The target is a predicted DNA-binding protein containing a ribbon-helix-helix (RHH) domain, from an unclassified Mesorhizobium.

Target sequence: MSLVEKRSVTIRGHRTSYSLEKPFYDDLLAIATERGIALAALVAEVDETRPREANLSSALRLHVLEWAKQRTKNRGGRAMYGLIGRMIAQPGKRDELISIMTESSDAMPGCLSYVIATDPADDNAIWITEVWDNETSHKASLSLAAVQAAIARARPLIAGFDNRTETRPVSGYGLPGKP

Starting minibinder sequence: SMFDALMLQVFASPEGHELFDAYPRGQARRILDFLERSYRDFVENANGDQAEIAAARRASIEENRRRFRRR

This is the structural model for those sequences.
Amino acid sequence: MSLVEKRSVTIRGHRTSYSLEKPFYDDLLAIATERGIALAALVAEVDETRPREANLSSALRLHVLEWAKQRTKNRGGRAMYGLIGRMIAQPGKRDELISIMTESSDAMPGCLSYVIATDPADDNAIWITEVWDNETSHKASLSLAAVQAAIARARPLIAGFDNRTETRPVSGYGLPGKP
Amino acid sequence: SMFDALMLQVFASPEGHELFDAYPRGQARRILDFLERSYRDFVENANGDQAEIAAARRASIEENRRRFRRR
Repeated sequence: MSLVEKRSVTIRGHRTSYSLEKPFYDDLLAIATERGIALAALVAEVDETRPREANLSSALRLHVLEWAKQRTKNRGGRAMYGLIGRMIAQPGKRDELISIMTESSDAMPGCLSYVIATDPADDNAIWITEVWDNETSHKASLSLAAVQAAIARARPLIAGFDNRTETRPVSGYGLPGKP
Repeated sequence: SMFDALMLQVFASPEGHELFDAYPRGQARRILDFLERSYRDFVENANGDQAEIAAARRASIEENRRRFRRR
């Protein structure tokens, strides 16, 4: 479909060249634009960081490929993100810890389900089961003001953690939408 | 999430290093992997105003990594 076109660039005072098909070149321009840097600066960056055995043209194509894969994951085909965790409260502090976590869990953008449960076999243990519309929403929750405000109150009530299991939820009764 | 925020906060402190030493090797490996992933995610999204926090997290992860190797 598209033909490979040779292009020249000056990197740190030295001319070099690379060959890319137009779709790869166009995406490389898009990456530079997103980052607010000149195309030549992006090419120099890739050239400096590439493995010795990889030529510049190949390294640029791979950079574009990785960026395109990440955009697909980020836009609308993102898989649901799940977390199953178990934390241990300090003796006598489980109810207080649950109260703090409950107050902080109701307004998390992208959270599809957030279940806080006591462990019938251990008076100090709490199970948390989380489902998020994607991993990005889960990561962003760390910066939420409500989450940050609760951390200082909750931290001294915690004795430890003995499970953190990441999952990829496929379905769930009661979840909004579909996986 | 609140769970991850609390876990990161607990293990990133000097008191958290002592707690880390008490974990069985398999659990300690999983904790270390979590801390390393969280550090990478933080650095990717950090601005210049967060450089001191990033350095502190890097130092804490290196301490836990060193403690893990001594086991």

All structures and outcomes here come from computation, with no affinity measured.

## Design 1: Positions 1, 3, 4 and 15

The binder substitutions Ser1→Phe, Phe3→Glu, Asp4→Gln and Glu15→Tyr were predicted to be severely damaging, so the starting sequence remained the baseline. No reliable complex emerged. Phe3 had nestled among target Met87, Ile128 and Phe161, probably a poor home for a carboxylate, and Asp4 had formed a salt bridge with target Arg164 that glutamine cannot make.

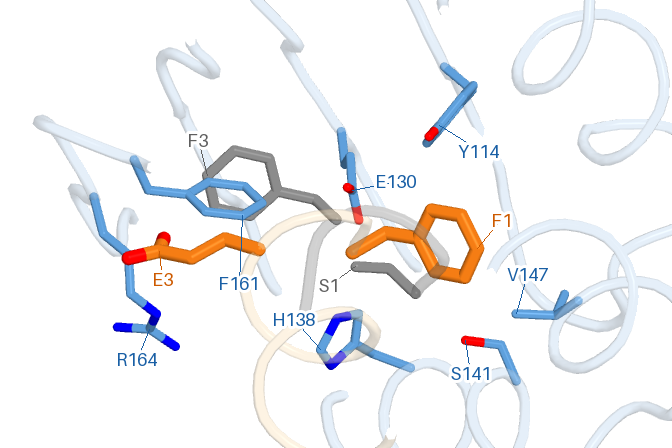
Ser1→Phe and Phe3→Glu, with old side chains in gray, new ones in orange, and target residues including Glu130, His138 and Phe161 in blue. Dashes in these pictures mark polar contacts in a single prediction; some don't hold up in repeat predictions, and the text doesn't count them.

## Design 2: Position 10

With Val10→Thr, the binder was predicted to bind more tightly and became the baseline. Both residues rested against target Phe161. Threonine keeps valine's branched shape while swapping a methyl for a hydroxyl, but no new contact explained the gain.

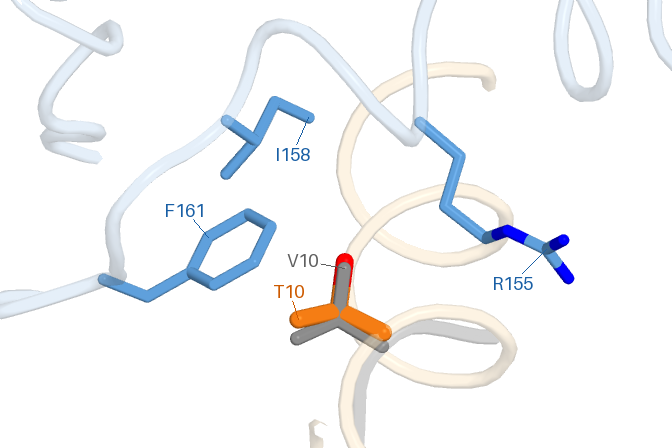
Val10→Thr beside target Arg155, Ile158 and Phe161.

## Design 3: Positions 1, 3, 23 and 27

A design carrying Ser1→Gly, Phe3→Arg, Tyr23→Gln and Gln27→Val was predicted to bind more weakly and was dropped. Glycine lost serine's hydrogen bond to target Glu130. Arg3 found backbone hydrogen bonds, but brought positive charge into a largely hydrophobic pocket beside target Arg164, which may have outweighed them.

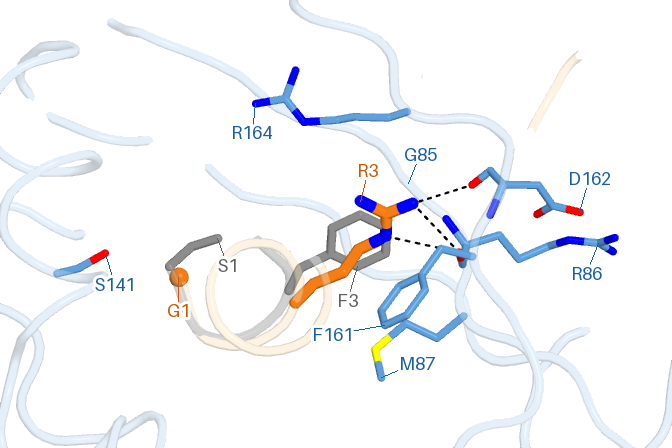
Phe3→Arg and Ser1→Gly with target Met87, Ser141, Phe161 and Arg164.

## Design 4: Position 7

Met7→Lys, in the first helix, was predicted to be highly advantageous and was kept. Lysine leaned on target Phe161 just as methionine had. Elsewhere, binder Leu6, Leu19 and Phe42 gained contacts with target Met87, Ala159 and Leu142, respectively, so the benefit may have come from a subtle reseating of the binder.

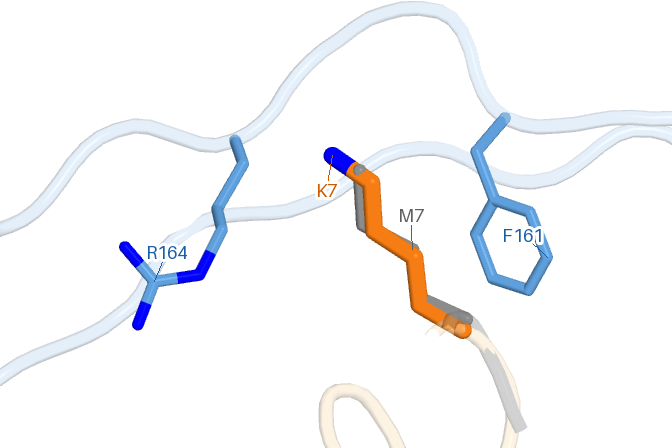
Met7→Lys with target Phe161 and Arg164.

## Design 5: Positions 13, 41, 50 and 57

Ser13→Gly, Asp41→Phe, Gln50→Glu and Arg57→Lys gave much weaker predicted binding and were discarded. The salt bridge from Asp41 to target Lys139 disappeared, as did hydrogen bonds from Gln50 to the target's Ser143 backbone and from Arg57 to target Gln148. Their individual costs could not be separated.

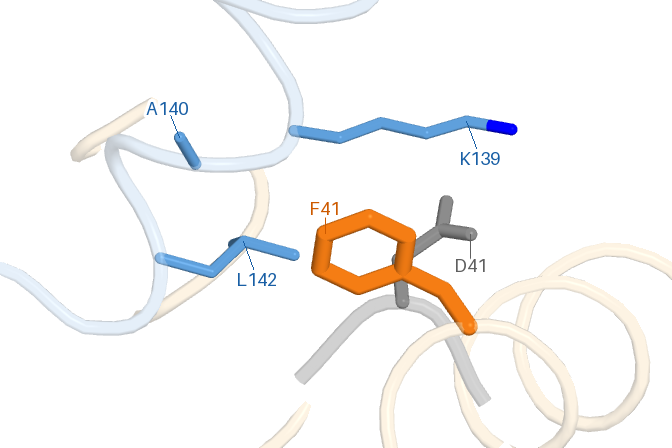
Asp41→Phe near target Lys139, Ala140 and Leu142.

## Design 6: Position 38

Ser38→Glu, in the third helix, was predicted to be very damaging, and serine stayed. Either residue only grazed target Leu142, but with glutamate, binder Phe42 lost its packing against target Leu142 and Ser143. A longer, charged side chain beside a hydrophobic leucine may have kept this helix from settling.

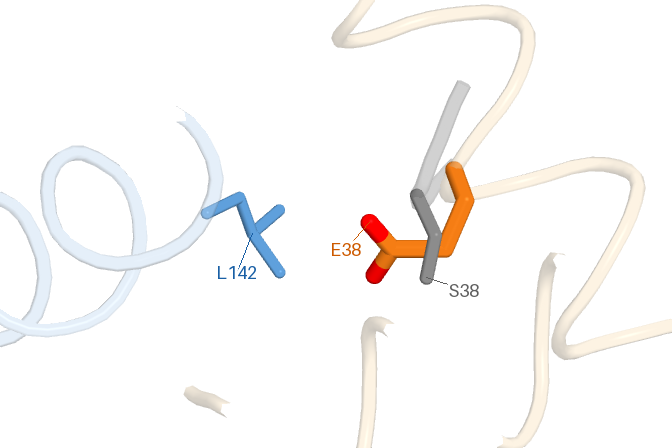
Ser38→Glu next to target Leu142.

## Design 7: Positions 3, 4, 6 and 42

Combining Phe3→Leu, Asp4→Gln, Leu6→Met and Phe42→Ala was predicted to weaken binding sharply, leaving the baseline unchanged. The binder could not be placed with confidence. It had given up two interface rings and the charge that paired with target Arg164, so the remaining hydrophobic side chains were apparently not enough.

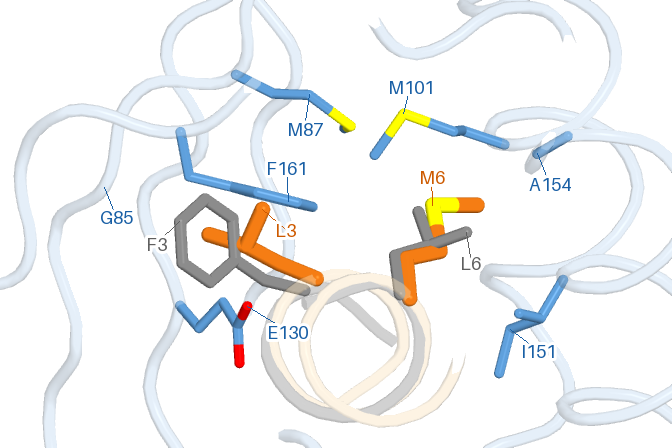
Phe3→Leu and Leu6→Met with target Met87, Met101, Ile151 and Phe161.

## Design 8: Positions 9, 45, 47 and 68

Gln9→His, Asn45→Phe, Asn47→Gly and Phe68→Leu were together predicted to be advantageous, and all were carried forward. His9 stayed against target Ile151 and added a hydrogen bond to target Gln148. Phe45 spread across target Thr136, Lys139 and Ala140, where asparagine had covered only Ala140. Positions 47 and 68 made no lasting target contact, and no single substitution could be credited.

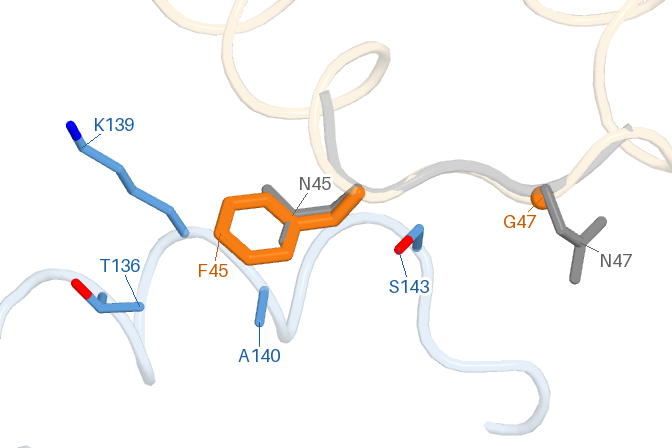
Asn45→Phe and Asn47→Gly with target Thr136, Lys139, Ala140 and Ser143.

## Design 9: Positions 5, 36, 45 and 46

With Ala5→Phe, Glu36→Met, Phe45→Asn and Ala46→Gly, the binder was predicted to bind far more weakly and was set aside. Ala5 had fitted against target Leu142 and Ile151, where a phenyl ring might be too large. Without a trustworthy bound structure, that remained a guess.

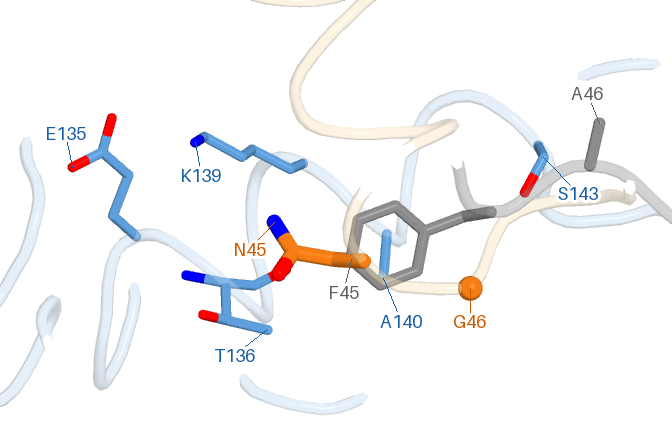
Phe45→Asn and Ala46→Gly, overlaid on the baseline's pose, near target Thr136, Lys139 and Ser143.

## Design 10: Positions 38, 44, 50 and 57

Ser38→Ala, Glu44→Ala, Gln50→Leu and Arg57→Leu produced tighter predicted binding and a new baseline. Leu50 lay against target Ser143 in place of glutamine's hydrogen bond, and Ala38 stayed small beside target Leu142. Replacing Arg57 removed a positive charge near target Arg155, plausibly easing repulsion. Position 44 remained clear of the target.

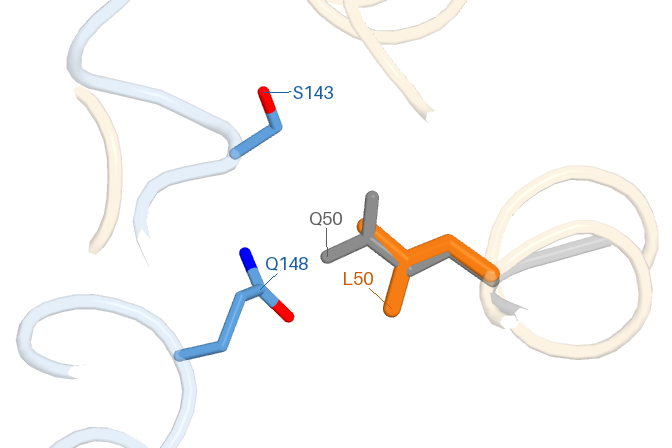
Gln50→Leu with target Ser143 and Gln148.

## Design 11: Positions 4, 6, 34 and 42

Asp4→Thr, Leu6→Ala, Phe34→Ala and Phe42→Met were predicted to be strongly damaging and were not kept. Target Arg164 lost both its salt bridge to Asp4 and its contact with the Phe34 ring. Ala6 no longer reached target Met87, Met101, Ala154 or Ile158, probably leaving that hydrophobic patch underfilled.

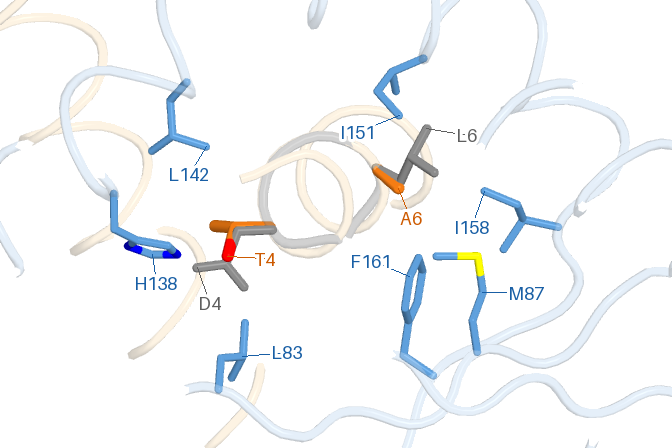
Leu6→Ala and Asp4→Thr with target Met87, His138, Leu142 and Ile158.

## Design 12: Position 45

On its own, Phe45→Asn was predicted to be tolerated, with essentially no change, and the baseline kept phenylalanine. Asparagine gave up target Thr136 and Lys139 but retained the contact with target Ala140 and the backbone hydrogen bond to target Ser143. The ring's extra reach seemed to matter little, suggesting that other substitutions drove Designs 8 and 9.

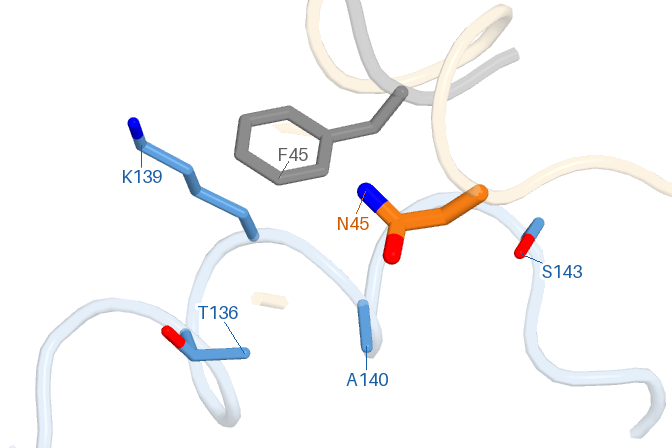
Phe45→Asn beside target Thr136, Lys139, Ala140 and Ser143.

## Design 13: Position 10

Predicted binding became far weaker with Thr10→Gly, so threonine stayed. Glycine lost the contact with target Phe161 that valine and threonine had both supplied. Its flexibility may also have loosened the binder's first helix.

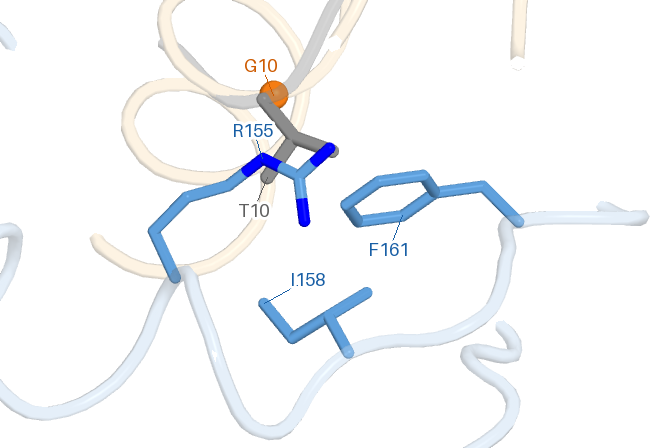
Thr10→Gly with target Arg155, Ile158 and Phe161.

## Design 14: Positions 1, 5, 7 and 11

Ser1→Gly, Ala5→Glu, Lys7→Glu and Phe11→Ala were predicted to be highly damaging and were rejected. No dependable binding mode was found. The set removed the hydroxyl that bonded to target Glu130 and a ring that met target Phe161, while adding negative charges at positions that had bordered hydrophobic target residues.

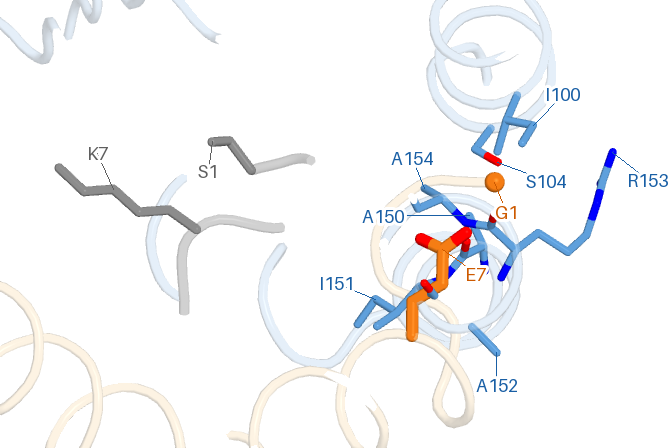
Ser1→Gly and Lys7→Glu, overlaid on the baseline's pose, with target Ile100, Ser104, Ile151 and Ala154.

## Design 15: Positions 4, 15, 19 and 46

The variant with Asp4→Asn, Glu15→Arg, Leu19→Gln and Ala46→Val was predicted to bind much more weakly and went no further. Its position on the target was uncertain. In the baseline, Asp4 and Glu15 had paired with target Arg164 and Arg155, so neutralizing one charge and reversing the other likely contributed. Leu19, which had touched target Ala159, also became polar.

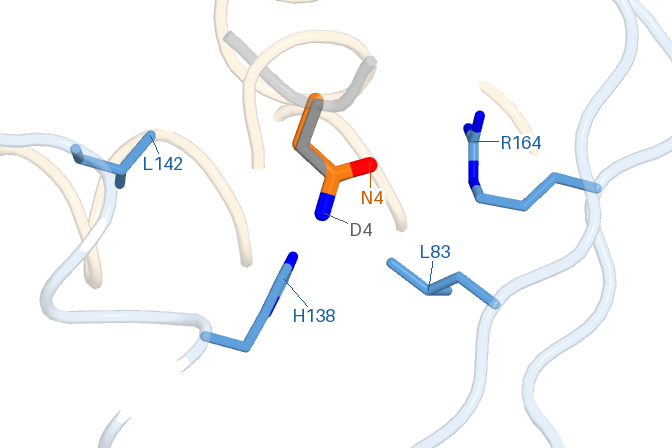
Asp4→Asn with target Leu83, His138, Leu142 and Arg164.

## Design 16: Positions 7, 44, 45 and 50

The reversions Lys7→Met, Ala44→Glu, Phe45→Asn and Leu50→Gln were predicted to be tolerated, leaving binding about level and the baseline in place. Met7 still met target Phe161, and Gln50 recovered its hydrogen bond to the target's Ser143 backbone. Despite its large earlier benefit, lysine appeared dispensable in this background, a difference the contacts did not explain.

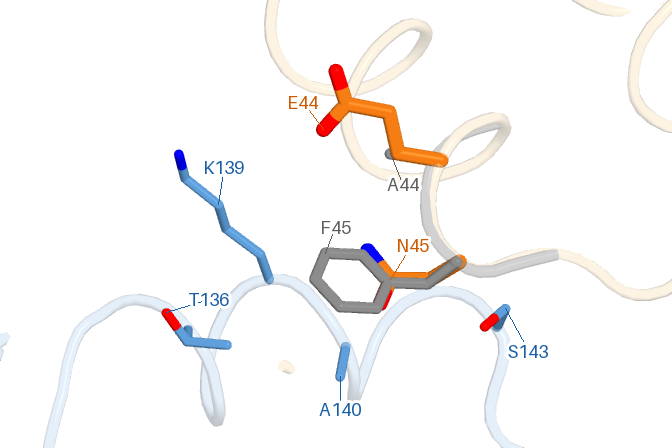
Phe45→Asn and Ala44→Glu with target Thr136, Lys139, Ala140 and Ser143.

## Design 17: Positions 1, 4, 34 and 42

Ser1→Asp, Asp4→Leu, Phe34→Asp and Phe42→Trp were predicted to be very damaging, and none was retained. Asp1 put a negative charge near target Glu130, formerly serine's hydrogen-bond partner. Leu4 lost the polar links to target His138 and Arg164. Asp34 formed its own salt bridge with that arginine, but this did not rescue the combination.

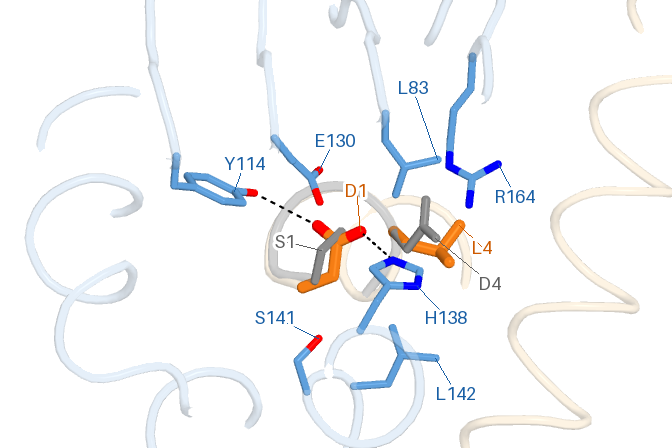
Ser1→Asp and Asp4→Leu with target Tyr114, Glu130, His138 and Arg164.

## Design 18: Position 53

With Ile53→Val, the binder was predicted to bind about as tightly as the baseline, which was retained. Both side chains, on the fourth helix, merely brushed target Gln148, so trimming one carbon probably had little to disturb.

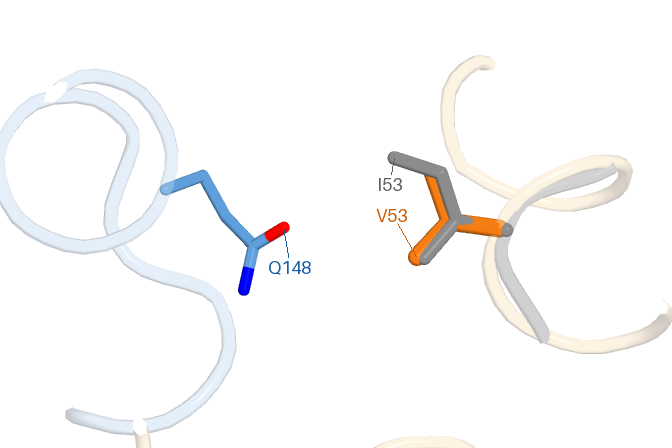
Ile53→Val near target Gln148.

## What this target wants from a binder

Design 10 was the best overall and was predicted to bind far more tightly than the start. It also carried the substitutions from Designs 2, 4 and 8.

Final sequence: SMFDALKLHTFASPEGHELFDAYPRGQARRILDFLERAYRDFVAFAGGDLAEIAAALRASIEENRRRLRRR

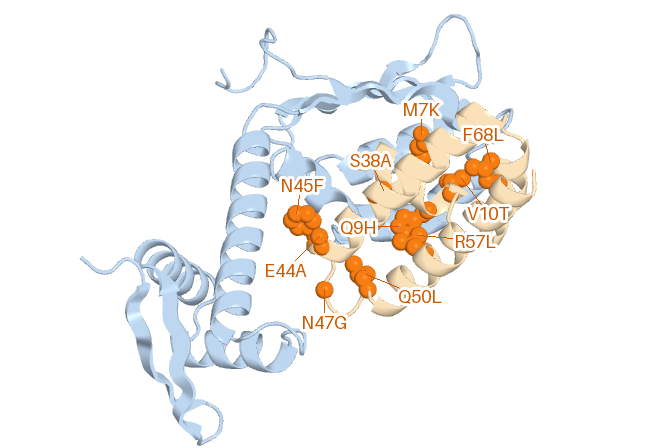
The whole final complex, with the target in pale blue, the binder in pale orange and side chains that differ from the start as orange spheres.

The predictions favor an interface built on the binder's first helix. Its hydrophobic face uses Met2 against target Met101 and Val147, an aromatic Phe3 among target Met87, Ile128 and Phe161, and a full-sized Leu6 reaching target Ile151 and Ile158. Its polar anchors are a small, neutral Ser1 for target Glu130 and an acidic Asp4 for target His138 and Arg164. These preferences rest on contacts and combined substitutions. Position 10 was tested alone and favored a side chain against target Phe161, with threonine ahead of valine and glycine far behind.

Around that core, the predictions favor acidic residues at binder positions 15 and 41 facing target Arg155 and Lys139, phenylalanines at 34 and 42, and a small residue at 38. Positions 45 and 53 allowed some latitude. The changes to avoid, by these predictions, are charge at position 3, glutamate at 38, glycine at 10, loss of the acid at 4, and like charges beside target Glu130, Arg155 or Arg164.